# Mutating a minibinder against a Burkholderiales host attachment protein

Our target is a host attachment protein from Burkholderiales: MKPHWILIANSARARLLQQEHPAQAPSLLKTFEHPASRLRSSELGDDEAGRERSDRGPRATVFEPRLDPHRKEHLHFARELAAALEDGAVRGECASISVFAASPFLGELKQEFGAETQRLLESTHDVDLTHVETPNLDRRLREQG

We start from this minibinder: MSEEKEKTLEMLKSLDRFWEKVKKRIKEFPNISRYELRRYERYFKRVREETGVKSEAEEEFEAWLKANQ

Folding the sequences together gives this model.
């Protein structure tokens, strides 16, 4: 039978784990990191953050400020993770998917999921578990709702 | 015995081993999470759909669920 996939993520890093049977501890498949999510706006070599604050149109003054450079990097990471899930789903490498990530990144990630990922998506959980070491994830997942 | 029947027997034997592991986990950790419980439910359902057989293990699990509402 195809395994269950578990994505443990935040805006800067993630782990993809697999579980062949629900009573087995998950094992690590892949680690993702997006170090640009931690850069300052000036280190991204872009003065748009300053211009975005000063360059306001009617729509920008309502709620749509120019994109925060950190949000752009978070969106790039969400797309990378979503693509990895979609590739596996399309290739038939997993039977089901659960995602653990805290909001707002969970919401950003869900918006990027492809059709096959959506079809296999079993559950999402609004919690950041990226700091839980892989050997301890089994216990933590067993005890989380 | 046909290949389909042999595969079904193998799946049912694997399901018995799985259920024994679940029973051990439930005794060790009585506060089973909704996440883990749903994973067990889906596994039993998948085996039933693939084999066309509702196992004794699934019936025992359902009885446990009713007793632990």
């Amino acid at each position: 039978m195809k395994p269950h996939w578990i994505l443990i993520a935040n805006s800067a890093r993630a782990r993809l784990l697999q579980q062949e049977h629900p009573a087995q501890a998950p094992s690590l498949l892949k680690t993702f990191e997006h170090p640009a999510s931690r850069l300052r706006s000036s280190e991204l070599g872009d003065d748009e953050a300053g211009r975005e604050r000063s360059d306001r149109g009617p729509r920008a003054t309502v709620f749509e400020p120019r994109l925060d450079p950190h949000r752009k990097e978070h969106l790039h990471f969400a797309r990378e993770l979503a693509a990895a899930l979609e590739d596996g789903a399309v290739r038939g490498e997993c039977a089901s998917i659960s995602v653990f990530a805290a909001s707002p990144f969970l919401g950003e990630l869900k918006q990027e999921f492809g059709a096959e990922t959506q079809r296999l998506l079993e559950s999402t959980h609004d919690v950041d578990l990226t700091h839980v070491e892989t050997p301890n994830l089994d216990r933590r997942l067993r005890e989380q709702g | 015995m046909s290949e389909e029947k042999e595969k079904t027997l193998e799946m049912l034997k694997s399901l018995d081993r799985f259920w024994e592991k679940v029973k051990k986990r439930i005794k060790e950790f009585p506060n089973i999470s909704r996440y883990e419980l749903r994973r067990y439910e889906r596994y039993f359902k998948r085996v039933r759909e693939e084999t066309g057989v509702k196992s004794e293990a699934e019936e025992e699990f359902e009885a446990w669920l009713k007793a632990n509402q």

All the structures and effects we discuss come from computation, and none from experiment.

## Arg39→Gln

We begin with binder Arg39→Gln, which is predicted to weaken binding. Arginine lies against target His4 and Pro22 and forms a salt bridge with Glu122. With glutamine, the binder cannot be placed reliably, so we can only infer that the length or charge matters. We keep arginine.

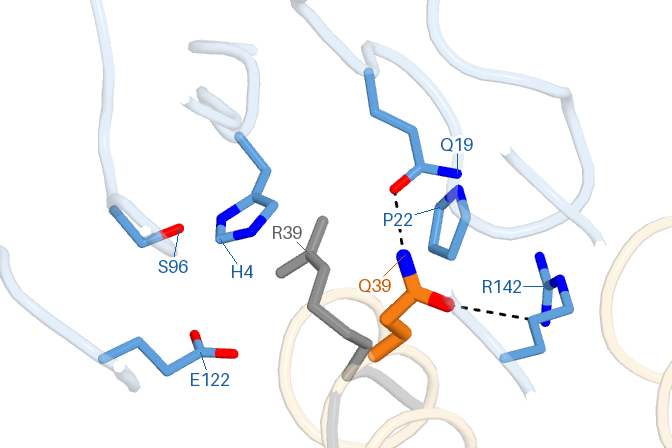
Arg39→Gln near target His4, Pro22 and Glu122, with the old side chain gray, the new one orange and target residues blue. Throughout, dashed lines are the polar contacts of just the one model drawn; the description keeps to bonds found in a majority of the models.

## Arg25→Gln + Phe29→Asn

Next, Arg25→Gln + Phe29→Asn is predicted to be harmless. Gln25 gives up arginine's salt bridge to target Asp138 and hydrogen bond to the Ala23 backbone, while Asn29 leaves target Arg142. Removing a positive charge near that arginine may compensate, as may a new hydrogen bond from binder Arg39 to target Gln19. With no gain, we keep neither mutation.

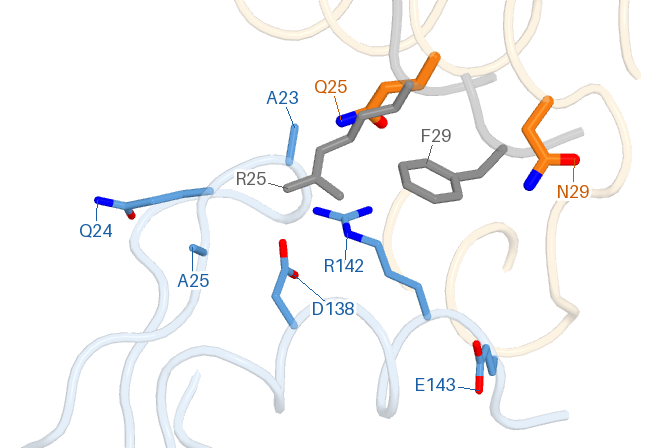
Arg25→Gln + Phe29→Asn beside target Ala23, Asp138 and Arg142.

## Arg39→Asn + Tyr43→Trp

Arg39→Asn + Tyr43→Trp is expected to reduce affinity. The original Tyr43 touches target Met1 and Pro22 and hydrogen-bonds to His21, but the new contacts are too uncertain to read. Shortening residue 39 is again a suspect, although tryptophan may contribute. The starting design stands.

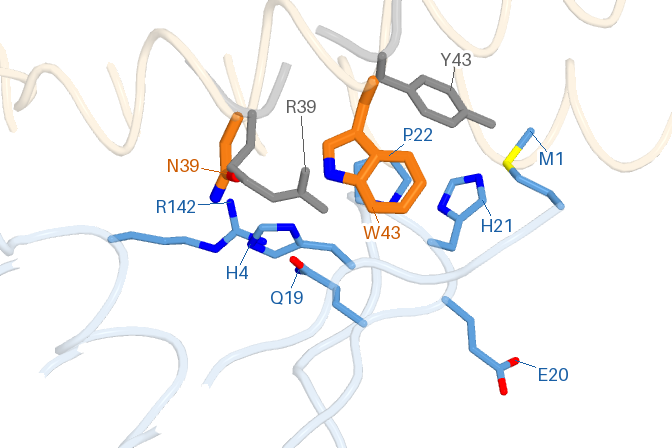
Arg39→Asn + Tyr43→Trp with target Met1, His4, His21 and Pro22.

## Phe18→Met

Phe18→Met, in the first helix, is predicted to strengthen binding greatly. Phenylalanine rests on target Pro22 and Ala23, whereas methionine rests on His21 and Pro22. Elsewhere, binder Tyr35, Arg38 and Arg46 gain contact with target Gln144, Glu122 and Ala95 respectively, while the binder's loop loses some contacts with target Leu141 and Arg142. A flexible side chain may let the binder settle differently than a rigid ring does. We carry Met18 forward.

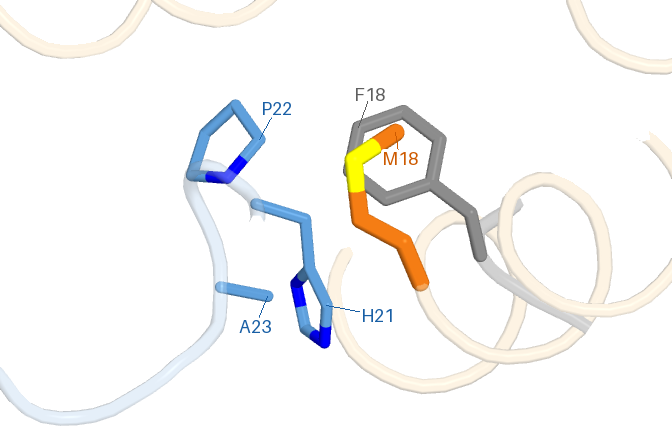
Phe18→Met next to target His21, Pro22 and Ala23.

## Ile26→Leu + Ile32→Pro

Adding Ile26→Leu + Ile32→Pro is expected to enhance affinity. Neither position makes lasting contact with the target, before or after, though binder Glu50 now reaches target Met1. The contacts explain little here; perhaps proline stiffens the loop, or leucine adjusts the packing between helices. Both mutations stay.

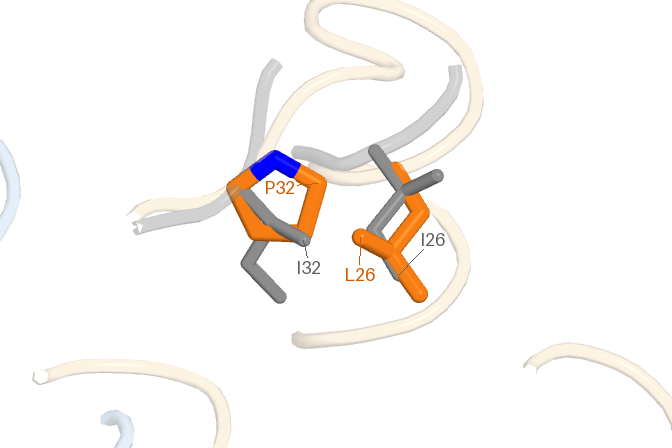
Ile26→Leu + Ile32→Pro, with no target residue near enough to show.

## Arg38→Tyr

The prediction for Arg38→Tyr is that it is harmful. Tyrosine still touches target Glu122 but lacks arginine's hydrogen bond to that residue's backbone. Binder Glu50 also leaves target Met1. A salt bridge gained between binder Arg42 and target Glu122 apparently cannot repay these losses, and we retain Arg38.

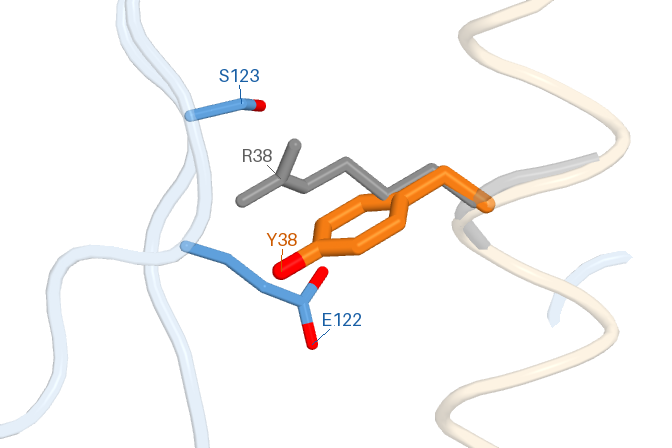
Arg38→Tyr beside target Glu122 and Ser123.

## Val22→Ala + Arg42→Asn

Together, Val22→Ala + Arg42→Asn are predicted to be helpful. Locally, little changes: residue 22 still grazes target Ala23, and residue 42 still meets target Glu122. However, binder Met18 gains target Ala23, and the loop recovers contacts with target Leu141 and Arg142, while binder Lys21 and Tyr35 lose some of theirs. Smaller side chains may allow this shift, though we cannot credit either alone. This becomes the best design so far.

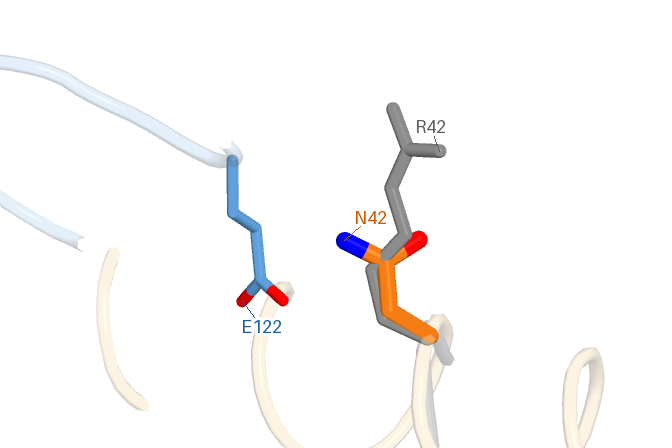
Arg42→Asn next to target Glu122.

## Arg25→Tyr + Tyr40→Trp

With Arg25→Tyr + Tyr40→Trp, we expect reduced affinity. Tyr25 touches target Arg142 but loses the polar links to Ala23 and Asp138. Trp40 spreads from target Pro22 onto Ala23, and binder Tyr35 loses its hydrogen bond to target His4. Since glutamine was tolerated at position 25, the added ring bulk may matter more than the lost charge. We drop the pair.

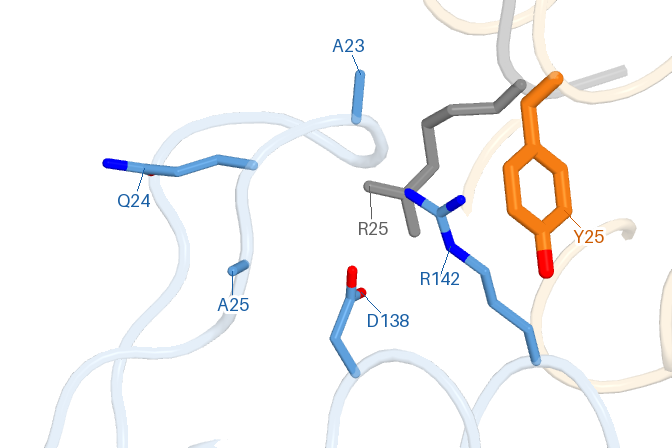
Arg25→Tyr near target Ala23, Asp138 and Arg142.

## Arg25→Lys + Arg39→Tyr

Arg25→Lys + Arg39→Tyr is predicted to weaken binding severely, and we discard it. No trustworthy arrangement of the complex emerges. Lysine preserves the charge at position 25, whereas tyrosine cannot reproduce Arg39's salt bridge to target Glu122. That points toward position 39, as earlier replacements do, without isolating it.

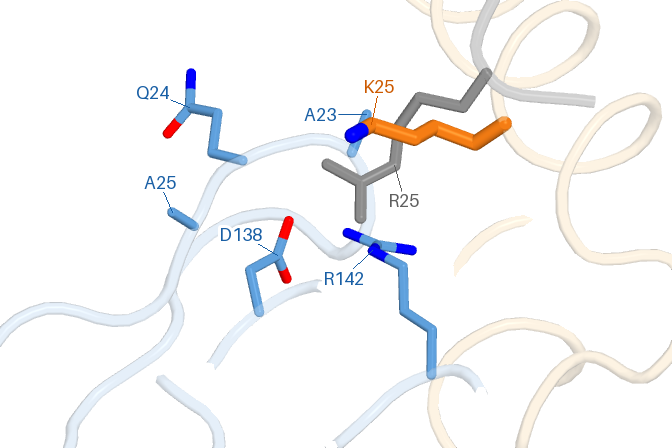
Arg25→Lys with target Ala23, Asp138 and Arg142.

## Met11→Leu + Phe29→Asp

Expected affinity hardly moves with Met11→Leu + Phe29→Asp. Leucine takes over methionine's contact with target Met1. Aspartate, despite its complementary charge, does not engage target Arg139 and Arg142 as phenylalanine does, and binder Ser33 loses backbone hydrogen bonds to the target. New contacts, including a backbone bond between binder Tyr35 and target Gln144, may balance this. Neither mutation is kept.

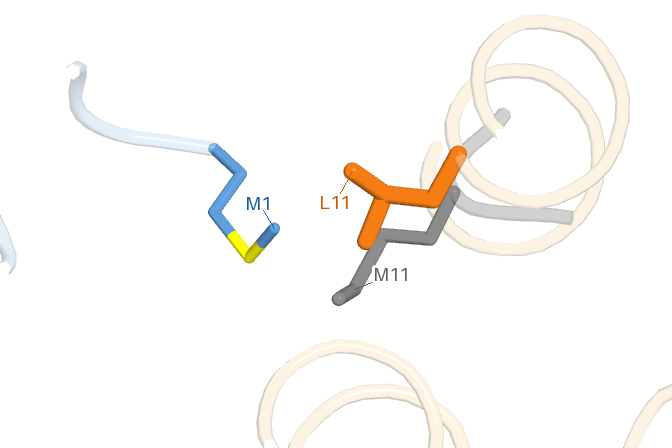
Met11→Leu beside target Met1.

## Thr8→Asn

Thr8→Asn is predicted to be neutral. Neither side chain holds a contact with the target, which probably explains why this polar swap matters so little. We stay with threonine.

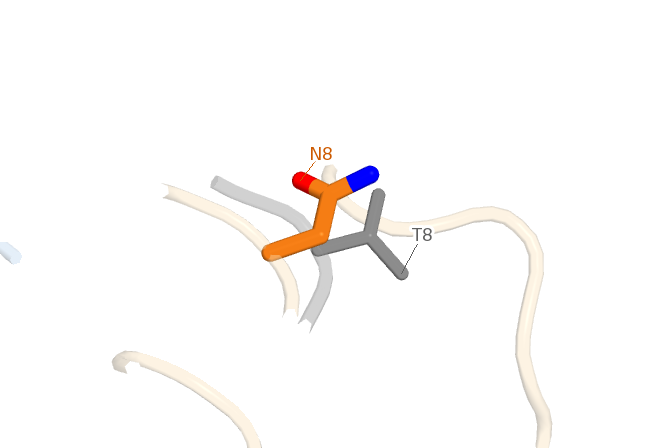
Thr8→Asn, with no target residue within drawing distance.

## Arg25→Ala + Tyr35→Leu

We expect Arg25→Ala + Tyr35→Leu to reduce affinity sharply. Tyr35 sits against target Ser98, Phe100, His125 and Leu141 and hydrogen-bonds to His4; leucine reaches only His125. Ala25 loses touch with the target, and binder Ser33 loses hydrogen bonds. Leaving that largely hydrophobic patch uncovered is a likely cause, though both mutations may contribute. We adopt neither.

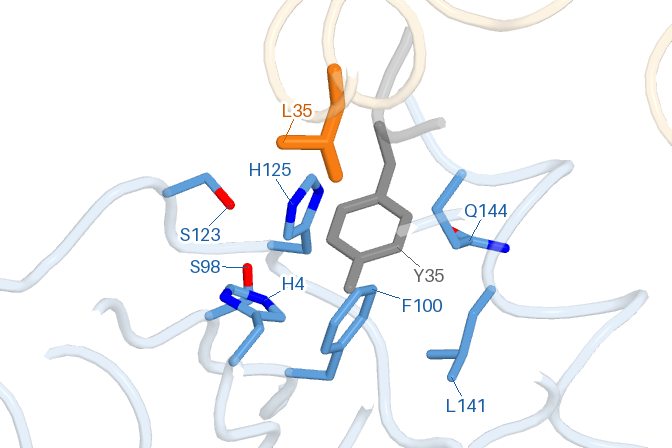
Tyr35→Leu among target His4, Ser98, Phe100, His125 and Leu141.

## Tyr43→Trp + Arg46→Met

Tyr43→Trp + Arg46→Met is predicted to be harmful. Both positions keep their target partners: Met1, His21 and Pro22 for residue 43, and Met1 and Ala95 for residue 46. Binder Tyr35 loses its bond to target His4, hinting at a shifted fit, but the local contacts give no clear explanation. We set the pair aside.

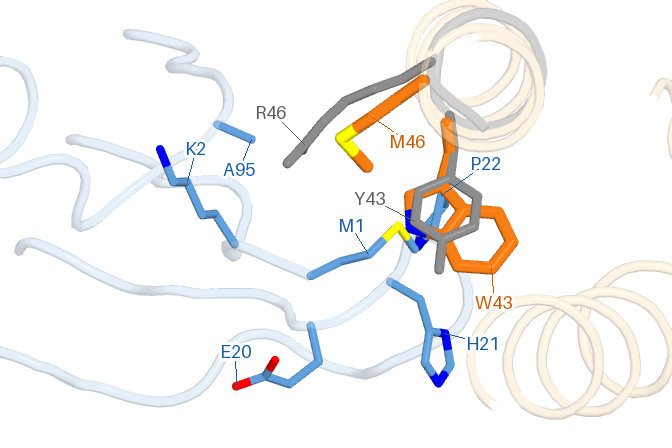
Tyr43→Trp + Arg46→Met near target Met1, His21, Pro22 and Ala95.

## Tyr35→Leu + Tyr40→Met

For Tyr35→Leu + Tyr40→Met, much weaker binding is predicted. Leu35 retains only target Phe100 and His125, Met40 merely brushes target Pro22, and the binder's loop loses contacts. Because Arg25 is intact this time, the case for a ring at position 35 grows, although Met40 may share the blame. Both tyrosines stay.

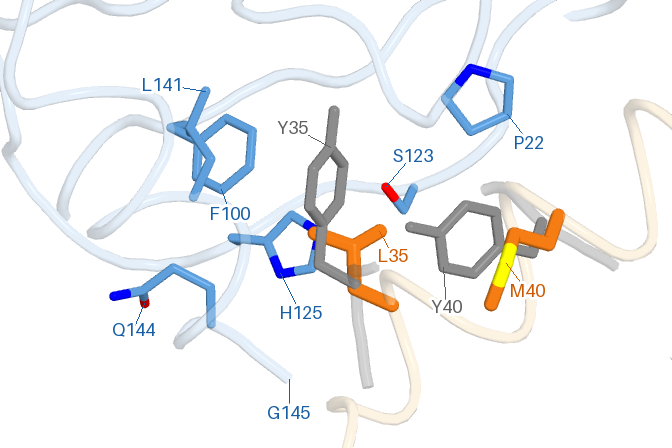
Tyr35→Leu + Tyr40→Met with target Pro22, Phe100, His125 and Leu141.

## Met18→Tyr + Tyr43→Trp

Met18→Tyr + Tyr43→Trp is expected to reduce affinity. Tyr18 touches target His21 but gives up Pro22 and Ala23. Trp43 keeps its neighbours, while binder Tyr35 again loses its bond to target His4. A ring may fit position 18 less well, but Trp43 confounds the comparison. The best design so far is unchanged.

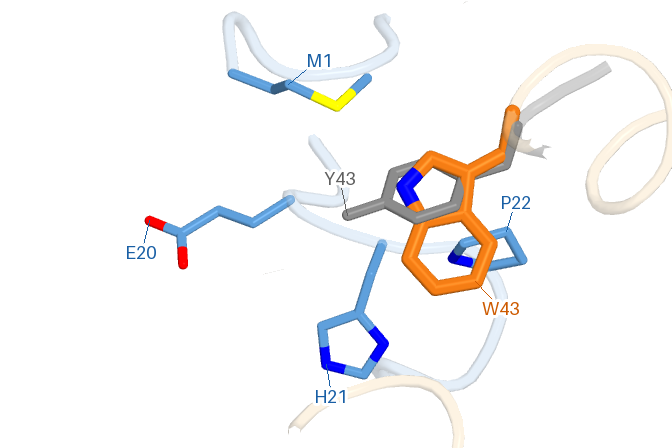
Tyr43→Trp beside target Met1, His21 and Pro22.

## Phe29→Arg + Arg46→Gln

Phe29→Arg + Arg46→Gln is predicted to leave binding about the same. Arg29 only skims target Arg139, Arg142 and Glu143, while Gln46 keeps target Met1 and loses Ala95. The bond from binder Tyr35 to target His4 disappears here too, so its loss alone is unlikely to explain the earlier setbacks. We do not keep the pair.

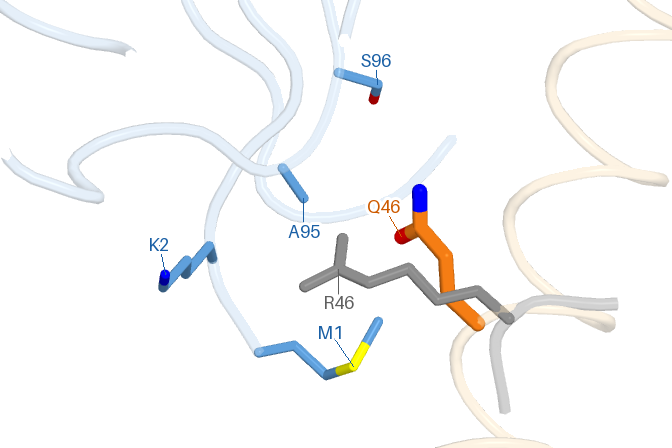
Arg46→Gln near target Met1 and Ala95.

## What this target wants from a binder

The best design overall carries Phe18→Met + Val22→Ala + Ile26→Leu + Ile32→Pro + Arg42→Asn. Its interface is modelled with confidence, and it is predicted to bind far more strongly than the starting design.

Here is its sequence: MSEEKEKTLEMLKSLDRMWEKAKKRLKEFPNPSRYELRRYENYFKRVREETGVKSEAEEEFEAWLKANQ

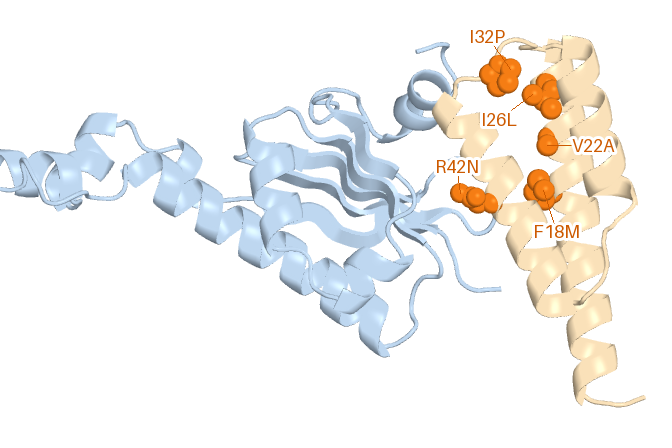
The whole final complex, with the target pale blue, the binder pale orange and the mutated side chains as orange spheres.

The predictions favor an interface built around the binder's second helix. Tyr35 covers the target patch at Phe100, His125 and Leu141, Arg38 and Arg39 make polar bonds to target Glu122, and Tyr40 and Tyr43 lie against target Pro22. In the first helix, they favor flexible methionine at position 18. The smaller Ala22 and Asn42 help as a pair, as do Leu26 and Pro32 away from the interface.

Binder positions 8, 11, 29 and 46 appear more forgiving, and position 25 accepts glutamine in one pairing. The predictions argue against replacing Arg38 or Arg39. On the evidence of paired mutations only, they also disfavor leucine at 35, tryptophan at 43, and tryptophan or methionine at 40.